# Reading a nanobody interface with a DUF6916 protein

The target is a DUF6916 domain-containing protein from Pleioneaceae, possibly shown as a single domain: MEKFNYQTLKSMQGEKLTLKNSDDTQVELTVDEISTTQAHDDKREAFSVLLSGDKETPLAQGTYQINHQSFGEVSLFMSPNSETEYEIIINRELQE

The starting binder is a nanobody of 112 residues: EVQLVESGGGLVQAGGSLRLSCVASGITISGNHMAWYRQPPGNERDWVATITPRAINYADSVKGRFTVSRDNAKNTLYLQMNSLEPEDTATYYCWDITWDIWGQGTLVTVSS

A model of the two together, with the target as the first chain:
Amino acid sequence: MEKFNYQTLKSMQGEKLTLKNSDDTQVELTVDEISTTQAHDDKREAFSVLLSGDKETPLAQGTYQINHQSFGEVSLFMSPNSETEYEIIINRELQE
Amino acid sequence: EVQLVESGGGLVQAGGSLRLSCVASGITISGNHMAWYRQPPGNERDWVATITPRAINYADSVKGRFTVSRDNAKNTLYLQMNSLEPEDTATYYCWDITWDIWGQGTLVTVSS
Repeated sequence: MEKFNYQTLKSMQGEKLTLKNSDDTQVELTVDEISTTQAHDDKREAFSVLLSGDKETPLAQGTYQINHQSFGEVSLFMSPNSETEYEIIINRELQE
Repeated sequence: EVQLVESGGGLVQAGGSLRLSCVASGITISGNHMAWYRQPPGNERDWVATITPRAINYADSVKGRFTVSRDNAKNTLYLQMNSLEPEDTATYYCWDITWDIWGQGTLVTVSS
């Protein structure tokens, strides 16, 4: 989770992530866009990750295991925006 | 302070209609990614619909019966629910994804 941060994901635009649901079915989604959200400030890291997928394989909302060499494995909730676009939101306090 | 307050829920007979409102304060919702979710009694929250600047998309179970709209002048998100079925009984929640803020929910009960 620590490595799944704005700087890491910003560097990964266009790369593919591997996602697994509870049934161990694997799919790949492409990192499309990473943006800070309105909640982001000096005390809070808040960003949205948009992922794009295949229209023939629509994914339900839910918690997925998400893997990439840049951040390892994380479990995150993903919500569909469309048949081909999905969104993961991160919103956490920063420790100093 | 940022708040979302849902309203418009109630008891309705199967086949009926309701319009839910989600009024935002402390933020402007224009252009935000927003969603409706619902939680049937004793179950997890299920996705109903999402609105973004580019698209409005619906869960298959509600497609053709539910319509999301946004009134920027009133800073309000709506969910028009038509042809209601008992399976639509749930607490309905508004989620501003951009701010990651949830409303408190409004109960919809559809009787047969």

Numbering runs sequentially along each chain, with no antibody scheme. All structures and binding effects here are model predictions, and experiments might show something different.

The site spans target strands bearing Phe77, Ser79, Glu87, Ile89 and Asn91, along with loops bearing Gln38, Gln61 and Asn81. The nanobody meets it with all three CDR loops and part of its framework. Each mutant is made from the best design so far, called the reference, and compared with it.

## 1. I97N

Binder Ile97, in CDR3, only grazes target Glu87 and Ile89. The prediction for I97N is reduced binding. The mutant has no reliable pose, so its contacts cannot be read, but a short polar amide is probably a poor neighbor for hydrophobic Ile89.

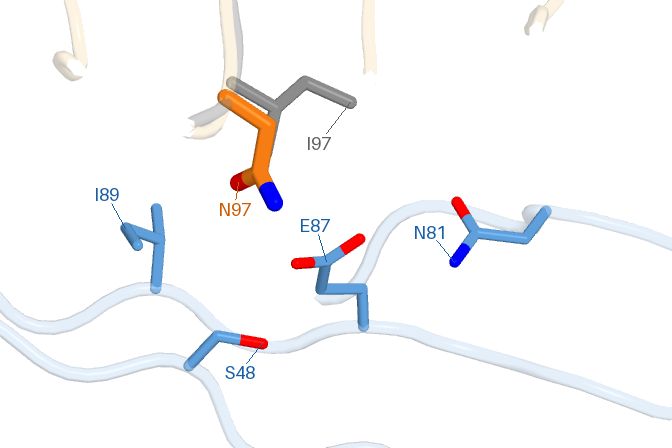
I97N overlaid on the reference pose near target Glu87 and Ile89, with the old side chain gray, the new one orange and target residues blue. Dashes in these pictures mark polar contacts in a single prediction; the discussion ignores those that don't recur across predictions.

## 2. T50G

Binder Thr50, in CDR2, hydrogen-bonds to the backbone of target Pro80 and rests against Asn81. Under T50G, the interface is expected to weaken. The model cannot place this mutant with confidence. Glycine may leave a gap beside Asn81 and make the binder's backbone too flexible.

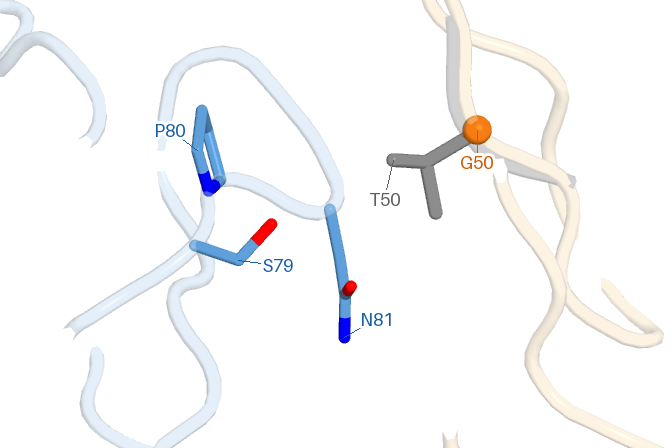
T50G overlaid on the reference pose near target Pro80 and Asn81.

## 3. N57R

Binder Asn57, also in CDR2, lies against target Asn81 and Ser82. The N57R change is predicted to hurt binding. No dependable pose emerges, perhaps because arginine is too long for the space beside this target loop.

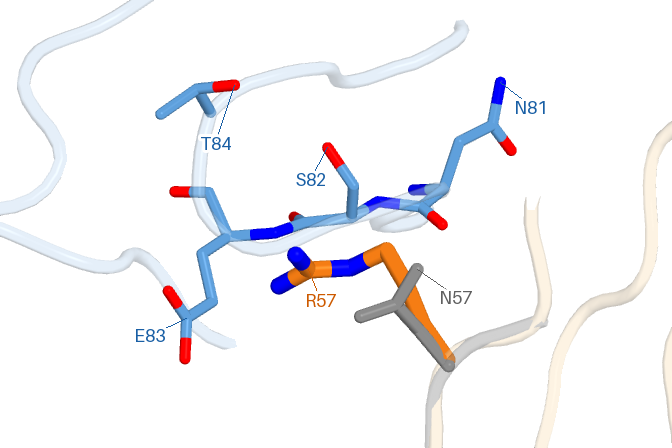
N57R overlaid on the reference pose near target Asn81, Ser82 and Glu83.

## 4. T50E

T50E replaces the binder threonine that touches target Pro80 and Asn81. The predicted call is reduced binding, and the placement becomes uncertain. Glutamate is longer and charged, and probably costly to tuck against a backbone with no positive partner.

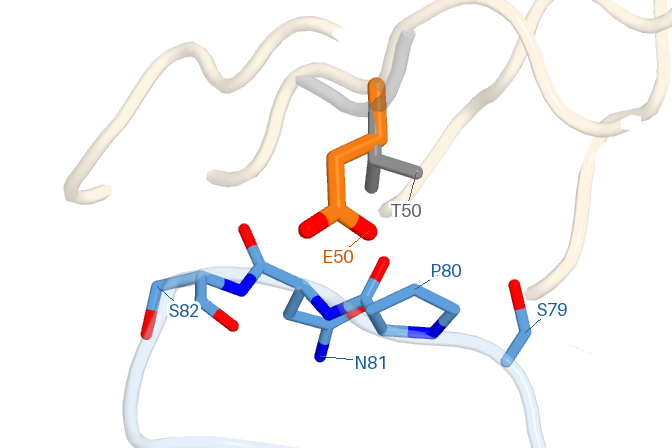
T50E overlaid on the reference pose near target Ser79, Pro80 and Asn81.

## 5. D100L

Binder Asp100, in CDR3, sits against target Asn91. With D100L, the modelled interface is weaker. There is no trustworthy pose to inspect, though a greasy leucine may be a poor match for the polar amide of Asn91.

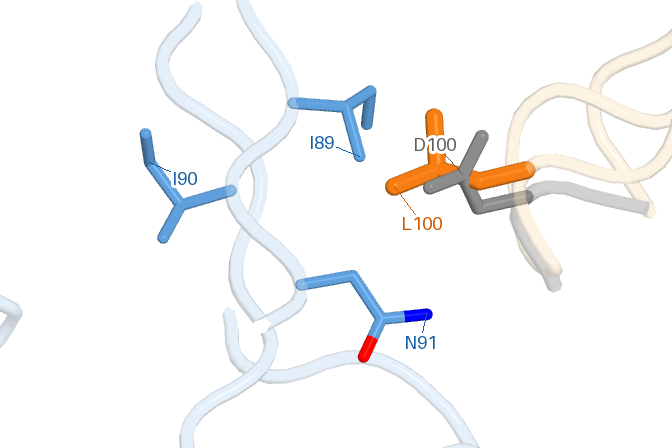
D100L with target Ile89, Ile90 and Asn91.

## 6. N32F

Binder Asn32, in CDR1, hydrogen-bonds to target Gln38. The N32F change hurts predicted binding and leaves the docking unresolved. Phenylalanine cannot form that side-chain bond, and its ring may also crowd the loop.

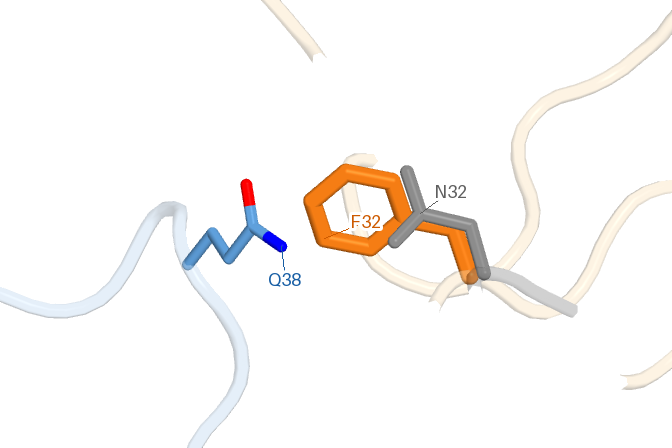
N32F overlaid on the reference pose near target Gln38.

## 7. D100S

D100S puts a small hydroxyl side chain in place of the binder aspartate beside target Asn91. The prediction is reduced binding, again without a settled pose. Since both leucine and serine fall short, polarity alone seems insufficient, and aspartate's charge or shape may help organize CDR3.

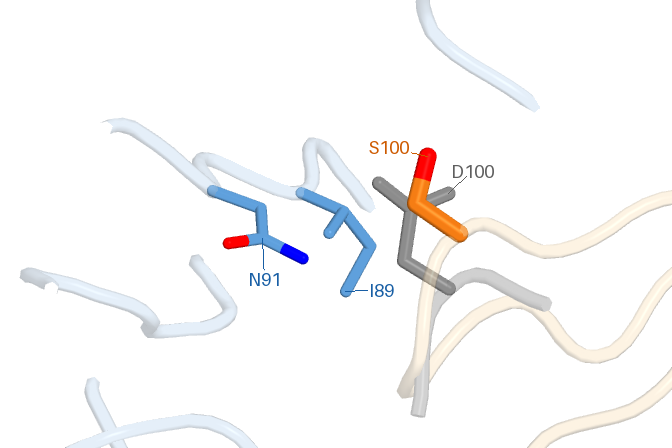
D100S with target Ile89 and Asn91.

## 8. T50H

T50H introduces an imidazole ring where binder Thr50 meets target Pro80 and Asn81. Under this mutation, the interface is expected to be weaker, and no convincing pose is found. Together with glycine and glutamate, histidine suggests a snug space that needs filling but cannot take much bulk.

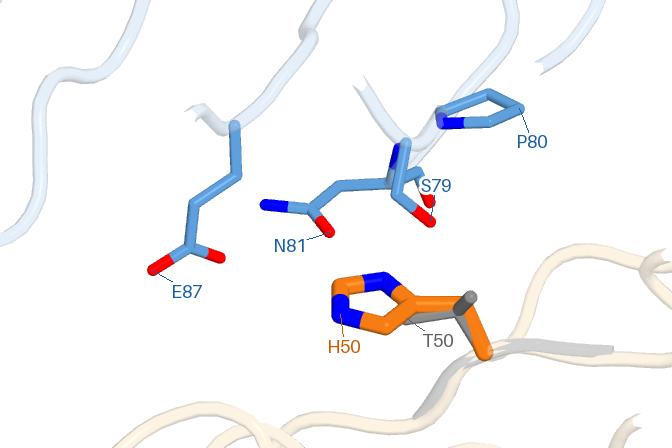
T50H overlaid on the reference pose near target Pro80, Asn81 and Glu87.

## 9. I97M

I97M offers an unbranched side chain where binder Ile97 just brushes target Glu87 and Ile89. The change is predicted to help binding greatly. Met97 now packs against both residues. Its longer, flexible chain probably reaches a surface that isoleucine falls short of, while keeping the hydrophobic character that asparagine lacks. This mutant becomes the reference.

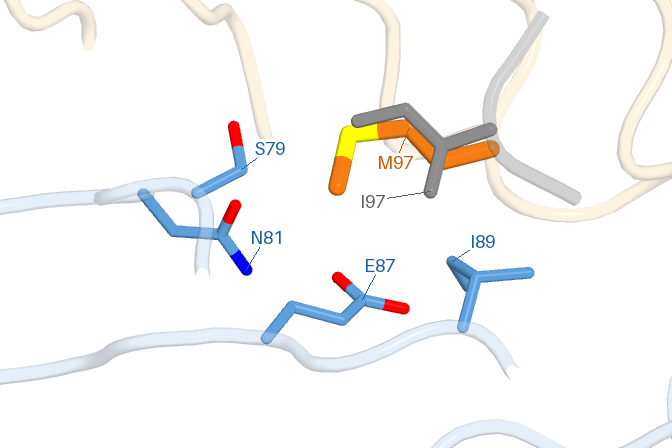
I97M with target Asn81, Glu87 and Ile89.

## 10. G31S

Binder Gly31, in CDR1, has no lasting contact with the target. The predicted call for G31S is reduced binding. Ser31 does gain a hydrogen bond to target Gln38, so the contacts do not explain the loss. The loop may depend on glycine's backbone freedom, and an added hydrogen bond need not be a net gain.

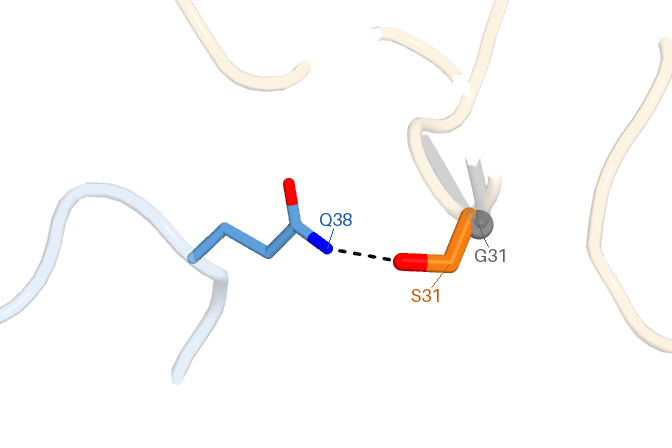
G31S near target Gln38, with the reference binder overlaid on the mutant's pose.

## 11. R54H

Binder Arg54, in CDR2, forms a salt bridge with target Glu85. Under R54H, the computed interface weakens. His54 holds no steady contact with the target. Shorter and mostly uncharged, it probably cannot replace arginine's reach toward this acidic surface.

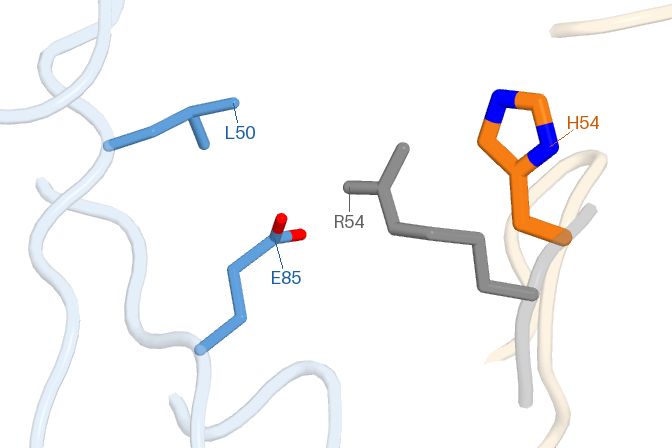
R54H with target Leu50 and Glu85.

## 12. N57G

N57G removes the binder side chain that, in the current reference, leans on target Ser82. The change is predicted to help binding. Gly57 makes a backbone-to-backbone hydrogen bond with target Asn81, suggesting that the two chains can now approach more closely.

Elsewhere, binder His33 gains packing on target Glu87, the backbone of binder Arg45 bonds to target Gln61, and binder Arg54 forms a salt bridge with target Asp32. The reference now carries I97M and N57G.

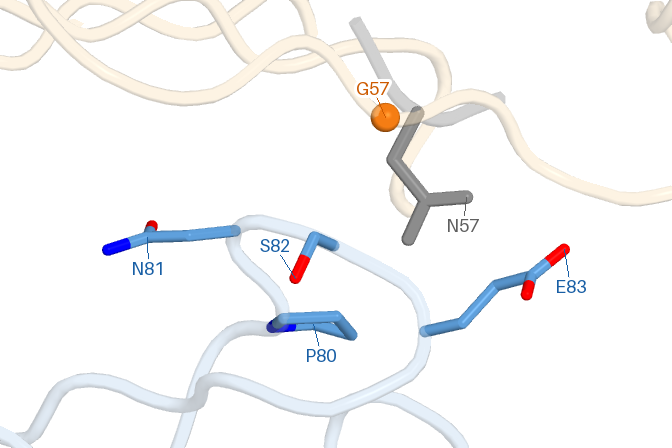
N57G with target Pro80, Asn81 and Ser82.

## 13. G57T

G57T adds a branched side chain where binder Gly57 bonds to the backbone of target Asn81. The prediction is sharply reduced binding.

Thr57 packs on Asn81 and hydrogen-bonds to its backbone, but other contacts disappear. Binder Arg54 and Lys63 lose their salt bridges to target Asp32 and Glu83, respectively, and binder Asp100 leaves target Asn91. Making room for threonine probably shifts the nanobody, trading distant contacts for local ones.

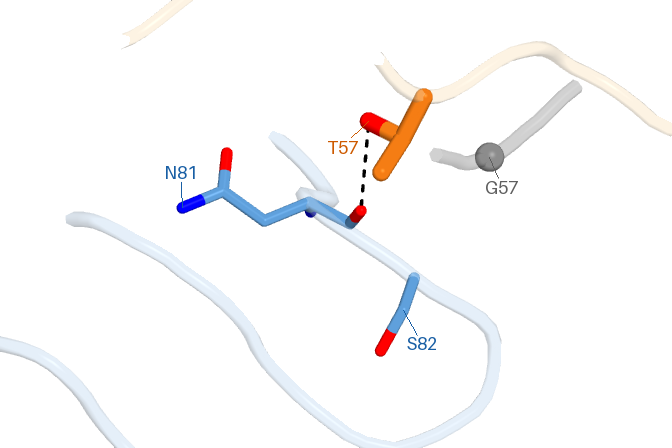
G57T with target Asn81 and Ser82.

## 14. T50P

Binder Thr50 still hydrogen-bonds to the backbone of target Pro80 and packs on Asn81. Under T50P, the interface is expected to become stronger. Pro50 keeps the packing and gives up the hydrogen bond, which therefore looks dispensable. A compact, rigid ring may fill the space better than glycine, glutamate or histidine.

The wider interface also adjusts. The backbones of binder Ser30 and Trp47 gain hydrogen bonds to target Gln38 and Gln61, respectively, and binder His33 gains packing on target Ile89. Binder Tyr37 stops packing on target Phe77, Trp47 stops packing on Gln61, and binder Arg54 loses its bridge to target Glu85. T50P joins I97M and N57G in the reference.

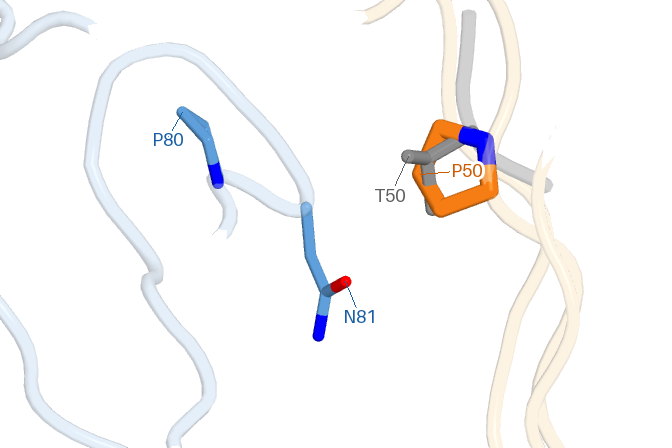
T50P with target Pro80 and Asn81.

## 15. T52S

Binder Thr52, in CDR2, makes only glancing contact with target Asn81 and Glu87. The T52S change is predicted to be about neutral for binding. Ser52 has no persistent target contact, while binder Arg54 picks up a hydrogen bond to target Ser35. The lost methyl group probably contributes little, and the reference keeps Thr52.

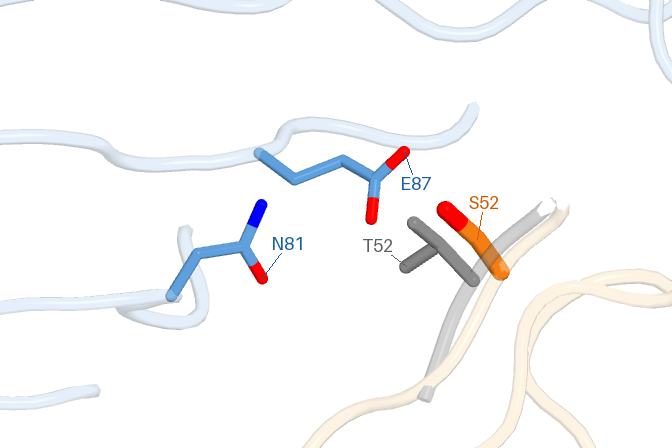
T52S with target Asn81 and Glu87.

## 16. W95Y

Binder Trp95, at the base of CDR3, packs against target Phe77. The predicted call for W95Y is reduced binding. Tyr95 hardly reaches Phe77, and new packing between binder Trp99 and target Arg44 does not appear to compensate. Tryptophan's broader ring system likely covers this aromatic patch better.

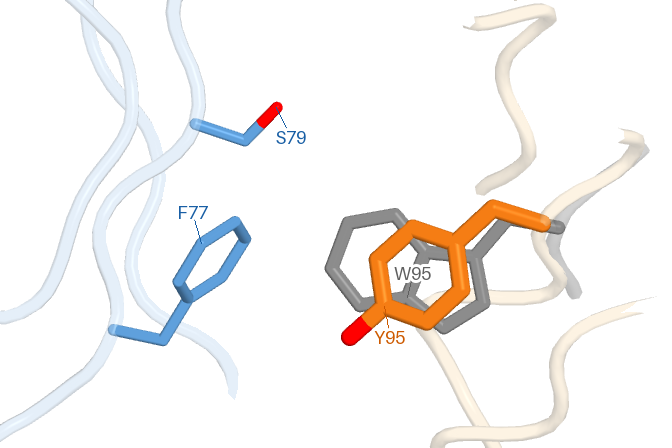
W95Y with target Phe77 and Ser79.

## 17. G57W

In the current reference, binder Gly57 only lightly touches target Asn81. Under G57W, the modelled interface is much weaker. The mutant cannot be docked reliably, plausibly because the large indole has no room beside the target loop.

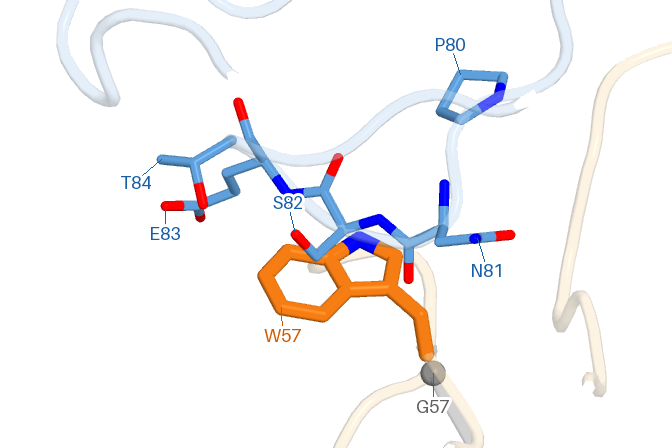
G57W overlaid on the reference pose near target Asn81, Ser82 and Glu83.

## 18. G57D

G57D places a short acidic side chain at the binder's light contact with target Asn81. The change is predicted to hurt binding severely, and the pose is again uncertain. Repulsion from target Glu83 might contribute, but neutral and positive side chains also fare poorly here, so crowding is the simpler inference.

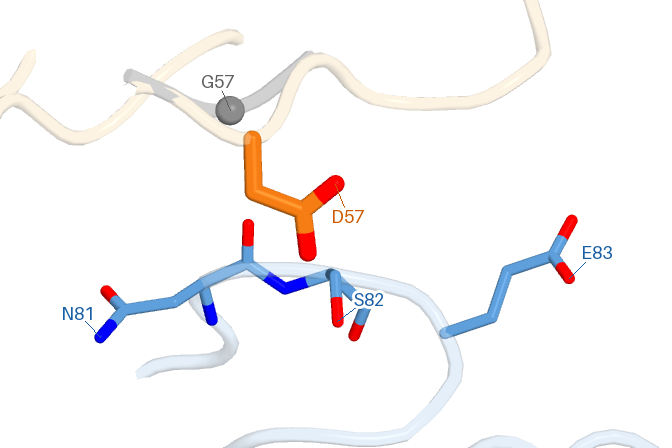
G57D overlaid on the reference pose near target Asn81, Ser82 and Glu83.

## The resulting design

The best design overall carries T50P, N57G and I97M: EVQLVESGGGLVQAGGSLRLSCVASGITISGNHMAWYRQPPGNERDWVAPITPRAIGYADSVKGRFTVSRDNAKNTLYLQMNSLEPEDTATYYCWDMTWDIWGQGTLVTVSS

It is predicted to bind far better than the starting nanobody, and its interface is modelled with confidence.

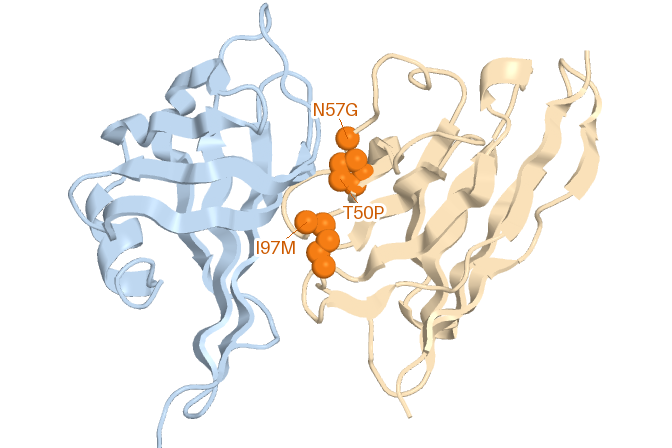
The whole final complex, with the target pale blue, the binder pale orange and side chains that differ from the start as orange spheres.

## What this target wants from a binder

On the target's strands, the predictions favor nonpolar side chains with enough reach: binder Met97 against target Glu87 and Ile89, and binder Trp95 against target Phe77. Binder His33 supports this patch by hydrogen-bonding to Glu87 and packing on both Glu87 and Ile89.

Beside the target's Asn81 loop, they favor a close, compact fit, with proline at binder position 50 and glycine at 57. Position 52 accepts threonine or serine. Binder Arg54 suggests a need for a long, positive side chain, although its acidic partner varies and is target Glu33 in the final model.

The framework also contributes, though it is untested by mutation. Binder Tyr37 bonds to target Ser79, binder Trp47 lies along target Pro80 to Ser82, and both contact target Gln61.

The predictions argue against a short polar residue at binder position 97, a smaller ring at 95, glycine or longer side chains at 50, and every side chain tried at 57. They also favor leaving binder Gly31, Asn32 and Asp100 alone, although the replacements at 32 and 100 are tested only in the starting design.